Shaping a nanobody against a biotin carboxyl carrier protein

A surface that mixes oily patches with exposed charges poses a chemical problem: a binder has to cover the nonpolar parts without stranding charged groups away from water. This site, on the bacterial biotin carboxyl carrier protein of acetyl-CoA carboxylase, set prolines, methionines and aromatic rings beside acidic residues and a lysine. The binder was a 125-residue nanobody. All structures and binding outcomes here were computed, and none was measured.

Target sequence: MVVPEDEAAQNASLIKSPMVGTFYRSPTPDAPPFIQVGSIVQPDTIVCILEAMKVMNEIKAGLHGKVTEILAENASPVEFGQPLFRLGPV

Starting nanobody: QVQLVESGGGLVQAGGSLRLACIASGRTSNILVMAWFRQAPGKEREFVAAILWGSGGTYYGESVKGRFTISRDNAKNTVYLQMNRLKPEDTAVYFCAAVVRPGDSPLIGGIPTFWGQGTQVTVSS

In silico complex, binder last:
Amino acid sequence: MVVPEDEAAQNASLIKSPMVGTFYRSPTPDAPPFIQVGSIVQPDTIVCILEAMKVMNEIKAGLHGKVTEILAENASPVEFGQPLFRLGPV
Amino acid sequence: QVQLVESGGGLVQAGGSLRLACIASGRTSNILVMAWFRQAPGKEREFVAAILWGSGGTYYGESVKGRFTISRDNAKNTVYLQMNRLKPEDTAVYFCAAVVRPGDSPLIGGIPTFWGQGTQVTVSS
């Protein structure tokens, strides 16, 4: 399997899921998303919700950066360690 | 399955305050989020505030941050919207919404949202 040098850097710039759950980009279906491509995040910025067993878990970015890509689909299951967002330089 | 009843709307002068309440009844054990939206005549419905039922985390629309506070009373299945420093631009029908998970079934195509009938808030200058 190919592991390019950029993959290690991209992994360092990823916000990954800390748990198994259903990925939501907003607190309600009709609300704006927490963040979008172009958003600047701080480590404490809430970026999404992961729902498991009727508990809505707020997920923090954990990093500083600018969102360049959303890697998970809204309302879809995600696994532990699954990339959710890619960050780039501010 | 969930019925929502808003109250507390009315007429108030600019700079004043109002407190809206929304009481949920029915199958309330599946509520995940309670929220407020508003709609002024001729405009699209605008997100105002949301509170996560479990954690109590709160979220606000940009136009109301710092002036409005959403809260809940766990014992009464009630969510409140404290609106301070009201402006004429806050004039709208305010709707309560509940995001629920339907029973034990997997979610399909998104989470169902239930809406109240709305309460009028009018802010005069």

Numbering runs sequentially along each chain, without an antibody scheme. In the starting model, the binder's CDR1 reached target K54 and M56, CDR2 covered target P27, F34, I49 and E58, and CDR3 met target Y24, T28, P29 and E51. Framework residues lay against the target loop from D30 to P32. Every substitution was in the binder, and each mutant was built from and compared with the incumbent, the best design up to then.

L52E+G57S+Y59R came out far behind in the prediction and had no reliable pose. In CDR2, L52 had rested on target I49 and E58, G57 had grazed E58, and Y59 had covered target P27 and F34 while hydrogen bonding to E58. Two charges entering this partly nonpolar patch may have been costly.

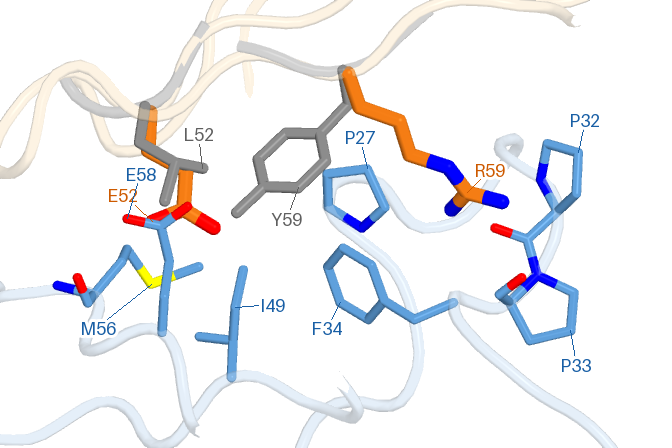
Y59R and L52E overlaid on the earlier pose near target P27, F34, I49 and E58, with old side chains gray, new ones orange and target residues blue. Dashes in these pictures mark polar contacts in a single prediction; only those that persist from model to model count as bonds in the text.

V33Y+G57N+R101L was a much poorer predicted binder, again without a dependable pose. V33 in CDR1 had touched target P27 and T28, and R101 in CDR3 had formed a salt bridge with target E51. Added bulk or the lost charge could each have contributed.

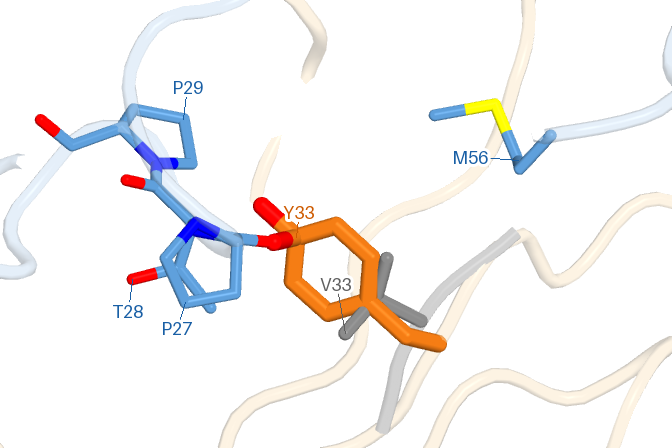
V33Y beside target P27, T28, P29 and M56.

P112D was predicted to stabilize the complex greatly and became the incumbent. Neither residue at this CDR3 position held a steady target contact, but neighboring I111 gained target P29, while V33 left target P27 and T28. Removing proline's backbone constraint may have let the loop settle differently.

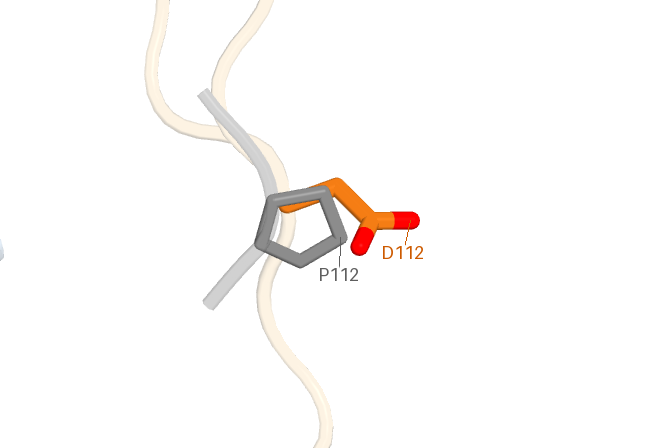
P112D, with no target residue close enough to draw.

N30D+L107S left predicted binding about level and was not kept. In CDR1, position 30 exchanged its hydrogen bond to target K54 for a salt bridge, while position 107 in CDR3 still had no steady partner. Exposed ion pairs often gain little over their interactions with water.

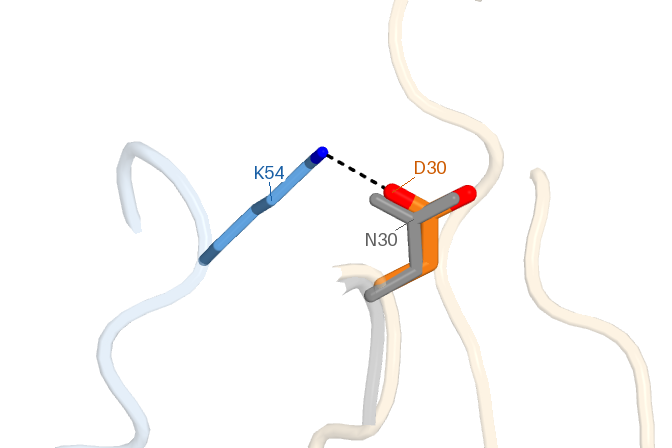
N30D beside target K54.

L52D was far less likely to bind, by the model, and no convincing pose emerged. Aspartate replaced a leucine lying against target I49 and E58, probably sacrificing nonpolar contact while bringing two negative charges together.

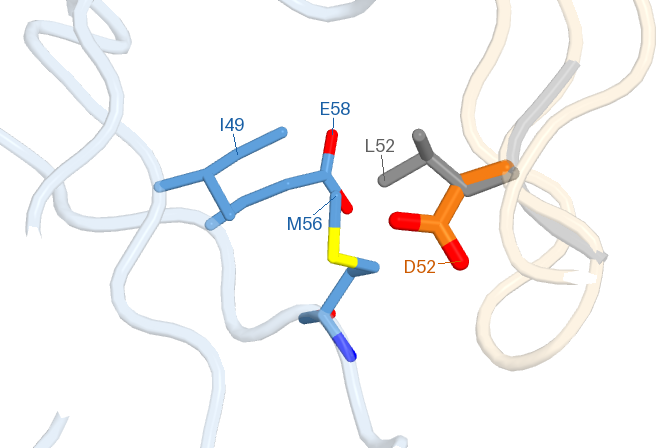
L52D overlaid on the earlier pose near target I49, M56 and E58.

I111Y came out behind in the prediction. Tyrosine touched target Y24 and P29 just as isoleucine had, so the contacts did not explain the decline.

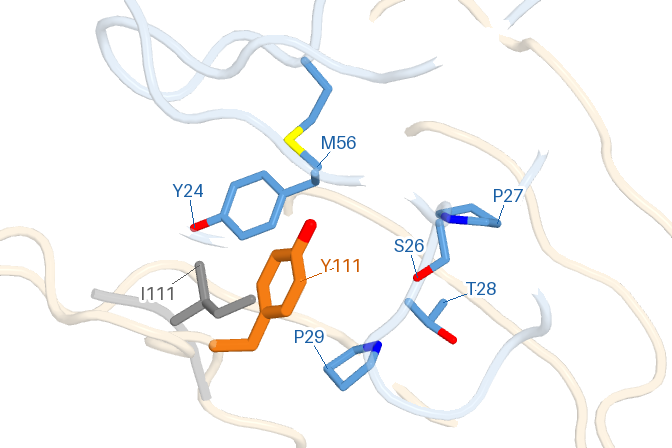
I111Y among target Y24, P27, T28 and P29.

A35V+Y59R was predicted to destabilize the complex severely, leaving its pose uncertain. A35 in CDR1 had only brushed target T28. Valine may have crowded that spot, or arginine may have suited target P27 and F34 poorly despite the nearby acidic E58.

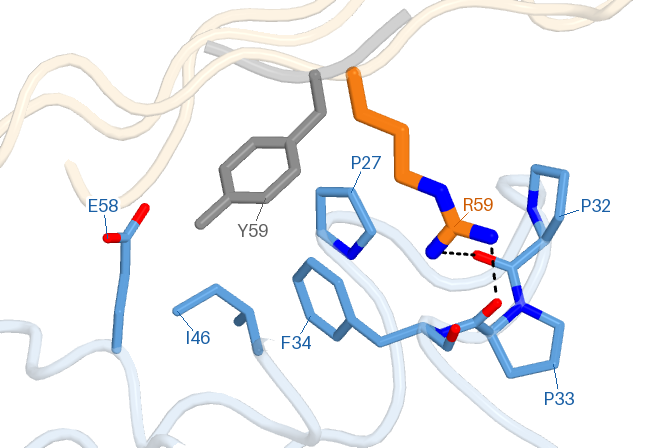
Y59R near target P27, F34 and E58.

A35L+L52Y+R101N fell far behind in the prediction, with no trustworthy pose. It enlarged the side chains facing target T28 and I49 and removed the charge paired with target E51, so no single cause could be assigned.

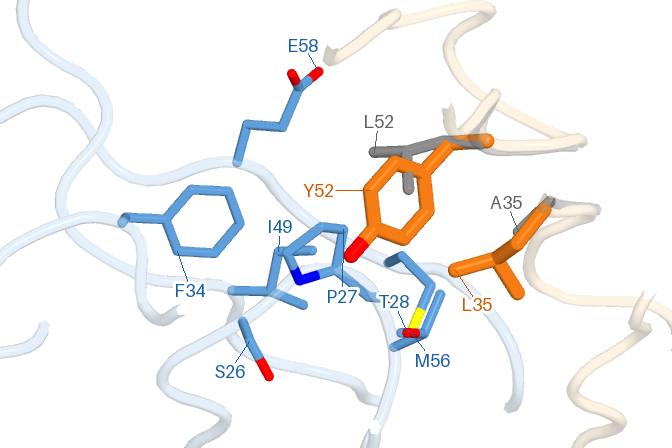
L52Y and A35L overlaid on the earlier pose near target T28, I49 and E58.

N30M+Y59N was a poorer predicted binder. Methionine lost the hydrogen bond to target K54, and binder S55 lost its own to target E58. N59 retained tyrosine's contacts with target P27, F34 and E58, which suggested that these did not require a ring.

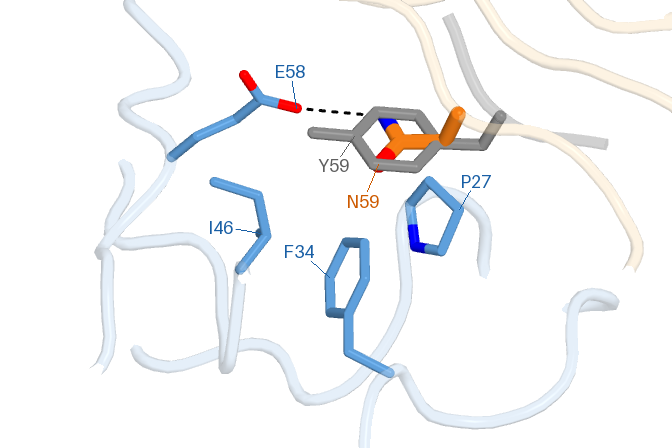
Y59N near target P27, F34 and E58.

V99H+R101V+T113Y, all in CDR3, was much less likely to bind, by the model. H99 kept target P29 but lost T28, and V101 gave up target E51 and K54. Y113 settled against P29 as I111 lost it. New framework contacts with T28 apparently could not compensate.

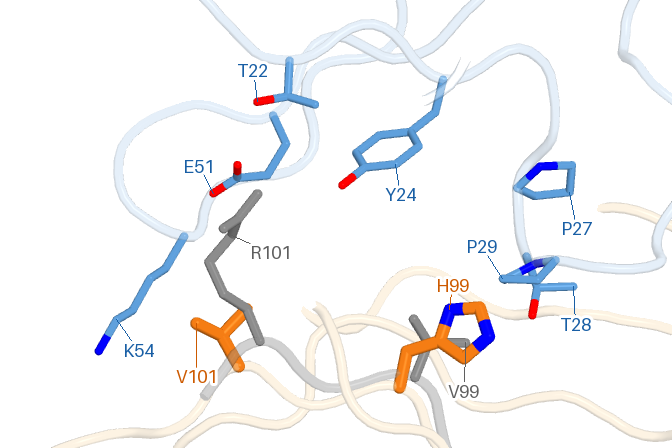
V99H and R101V near target T28, P29, E51 and K54.

V33Y alone came out far behind in the prediction and could not be placed reliably. Valine by then lay against target M56, where tyrosine was probably too large.

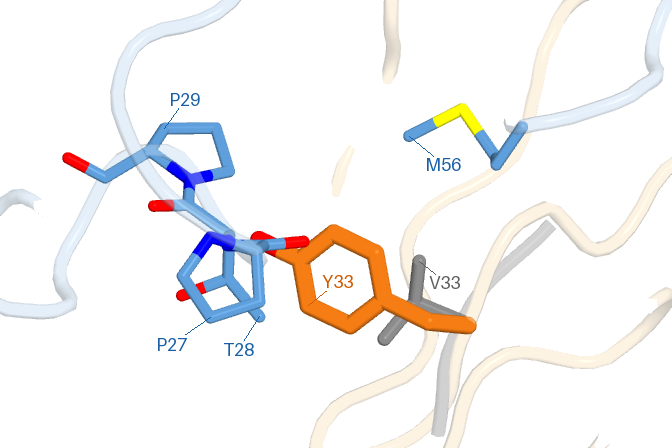
V33Y overlaid on the earlier pose near target P27, T28 and M56.

A50P+Y59S+T113I was a far poorer predicted binder, lacking a credible pose. A50 and Y59 had both covered target P27, whereas T113 had merely skimmed target P29 and D30. Proline may have distorted the strand leading into CDR2, though it was not tested alone.

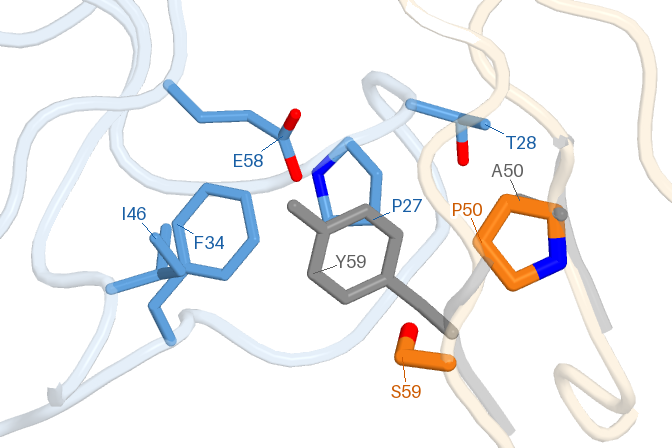
Y59S and A50P overlaid on the earlier pose near target P27, F34 and E58.

S29E+P102I came out ahead in the prediction and was carried forward with P112D. Neither position, in CDR1 and CDR3 respectively, touched the target steadily before or after. Framework W115 gained contact with target D30, hinting at an indirect adjustment that could not be credited to either substitution.

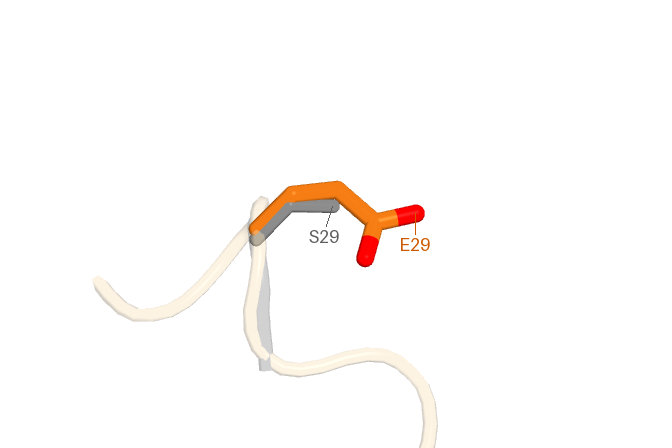
S29E, with no target residue within drawing range.

T58S made essentially no difference to predicted binding, and the incumbent stayed. Neither side chain at this CDR2 position engaged the target steadily.

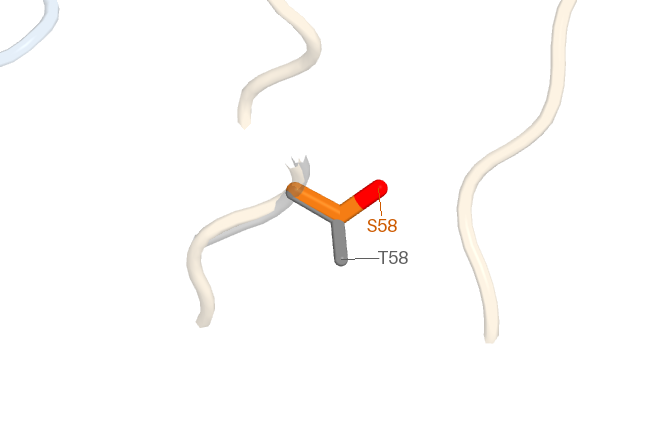
T58S, with no target residue near enough to show.

V33M+S55R+Y59N was predicted to destabilize the complex strongly, and its pose was unresolved. V33 had met target M56, and S55 and Y59 had hydrogen bonded to target E58. Since an earlier mutant with Y59N had held its pose, the longer side chains at 33 and 55 were the likelier problem.

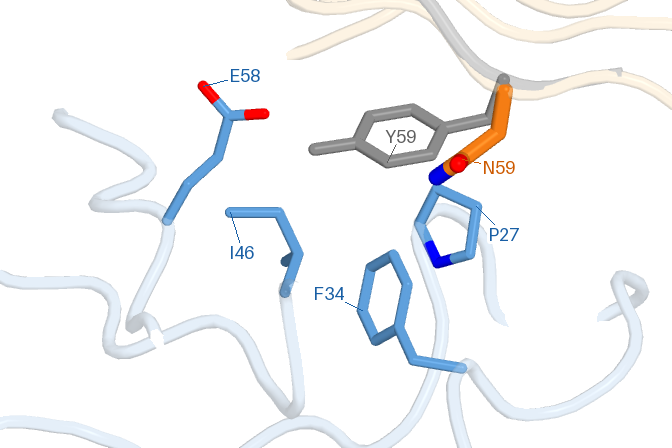
Y59N overlaid on the earlier pose near target P27, F34 and E58.

A35N+T113E was much less likely to bind, by the model. N35 gained a hydrogen bond to target T28, but E113, lying on target P29, put its negative charge near target D30. Despite gains elsewhere, binder A50, L52 and V99 lost target P27, I49 and T28, respectively. Repulsion and disturbed packing plausibly outweighed the new bond.

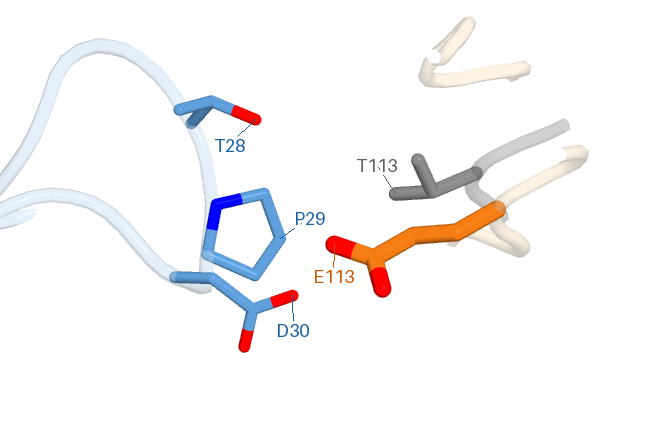
T113E beside target T28, P29 and D30.

L52F tied with the incumbent in the prediction and was not adopted. Phenylalanine kept target I49 and E58 and added P27 and M56, while binder A50 lost P27. A larger nonpolar group thus seemed tolerated without being an advantage.

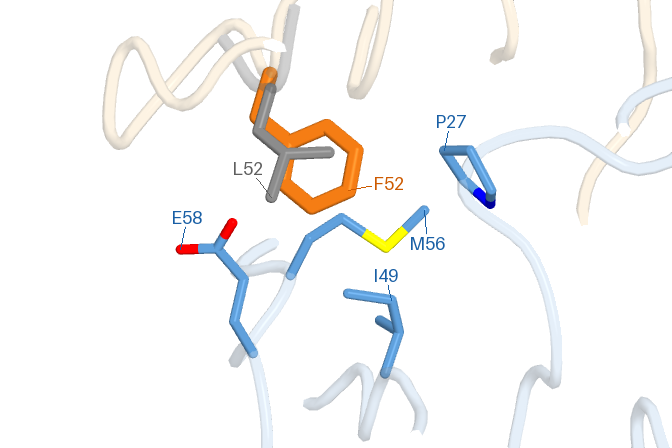
L52F among target P27, I49, M56 and E58.

Y59T+L107F+I108F was a better predicted binder and became the incumbent. CDR3 positions 107 and 108 had lacked steady contacts. Now F107 lay against target V20, A52 and M53 and hydrogen bonded through its backbone to target T22, while F108 covered target V20, G21 and P77. T59 retained only target P27, and binder S55 lost its bond to target E58. The newly covered nonpolar patch probably outweighed those losses, although no substitution was isolated.

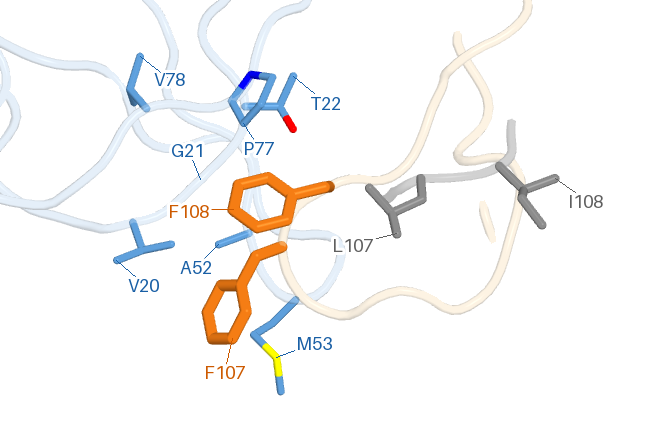
L107F and I108F near target V20, T22, M53 and P77, with the old binder overlaid on the new pose.

G109Q came out far behind in the prediction. Glycine had only grazed target T22 and Y24, and glutamine only Y24. Yet binder P106 lost a backbone hydrogen bond to target M53, F107 lost target V20, and R101 lost its packing against target E51. Glycine probably permitted a CDR3 shape that glutamine disfavored.

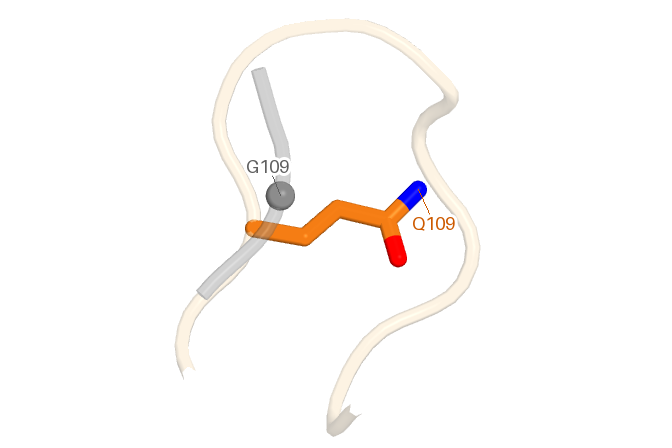
G109Q, with no target residue close enough to appear.

The best design overall was therefore S29E+Y59T+P102I+L107F+I108F+P112D, a far better predicted binder than the start, with a confidently modelled interface.

Final nanobody: QVQLVESGGGLVQAGGSLRLACIASGRTENILVMAWFRQAPGKEREFVAAILWGSGGTTYGESVKGRFTISRDNAKNTVYLQMNRLKPEDTAVYFCAAVVRIGDSPFFGGIDTFWGQGTQVTVSS

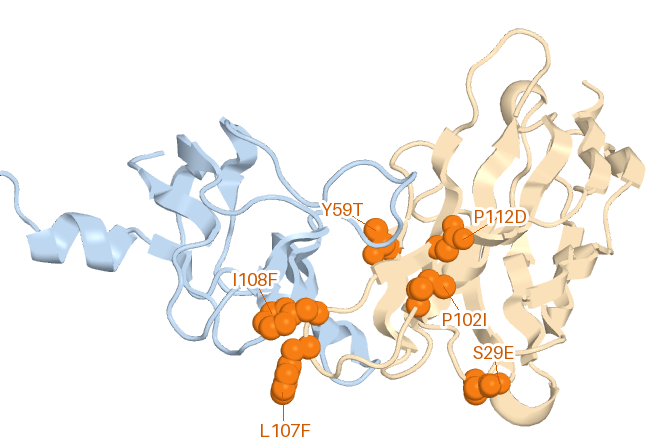
The whole final complex, with the target pale blue, the binder pale orange and side chains differing from the start as orange spheres.

For this target, the predictions favored broad nonpolar coverage. In CDR3, that meant phenylalanines at 107 and 108 over the patch around target V20, backbone bonds to target T22 and M53, isoleucine at 111 against target Y24 and P29, and V99 against target T28 and P29. Glycine at 109 and aspartate at 112 appeared to help indirectly. Elsewhere, the model preferred compact valine at 33 against target M56 and leucine or phenylalanine at 52 against target I49. Binder A50 and T59 covered target P27, and framework F37, F47 and W115 lined target D30 to P32.

The favored polar partners were R101 for target E51 and asparagine or aspartate at 30 for target K54, although neither position was changed alone. The predictions argued against aspartate at 52, tyrosine at 33 or 111, and glutamine at 109. Less certainly, because the evidence came from combined substitutions, they also disfavored enlarging A35, removing R101, placing arginine at 59 and bringing an acid near target D30.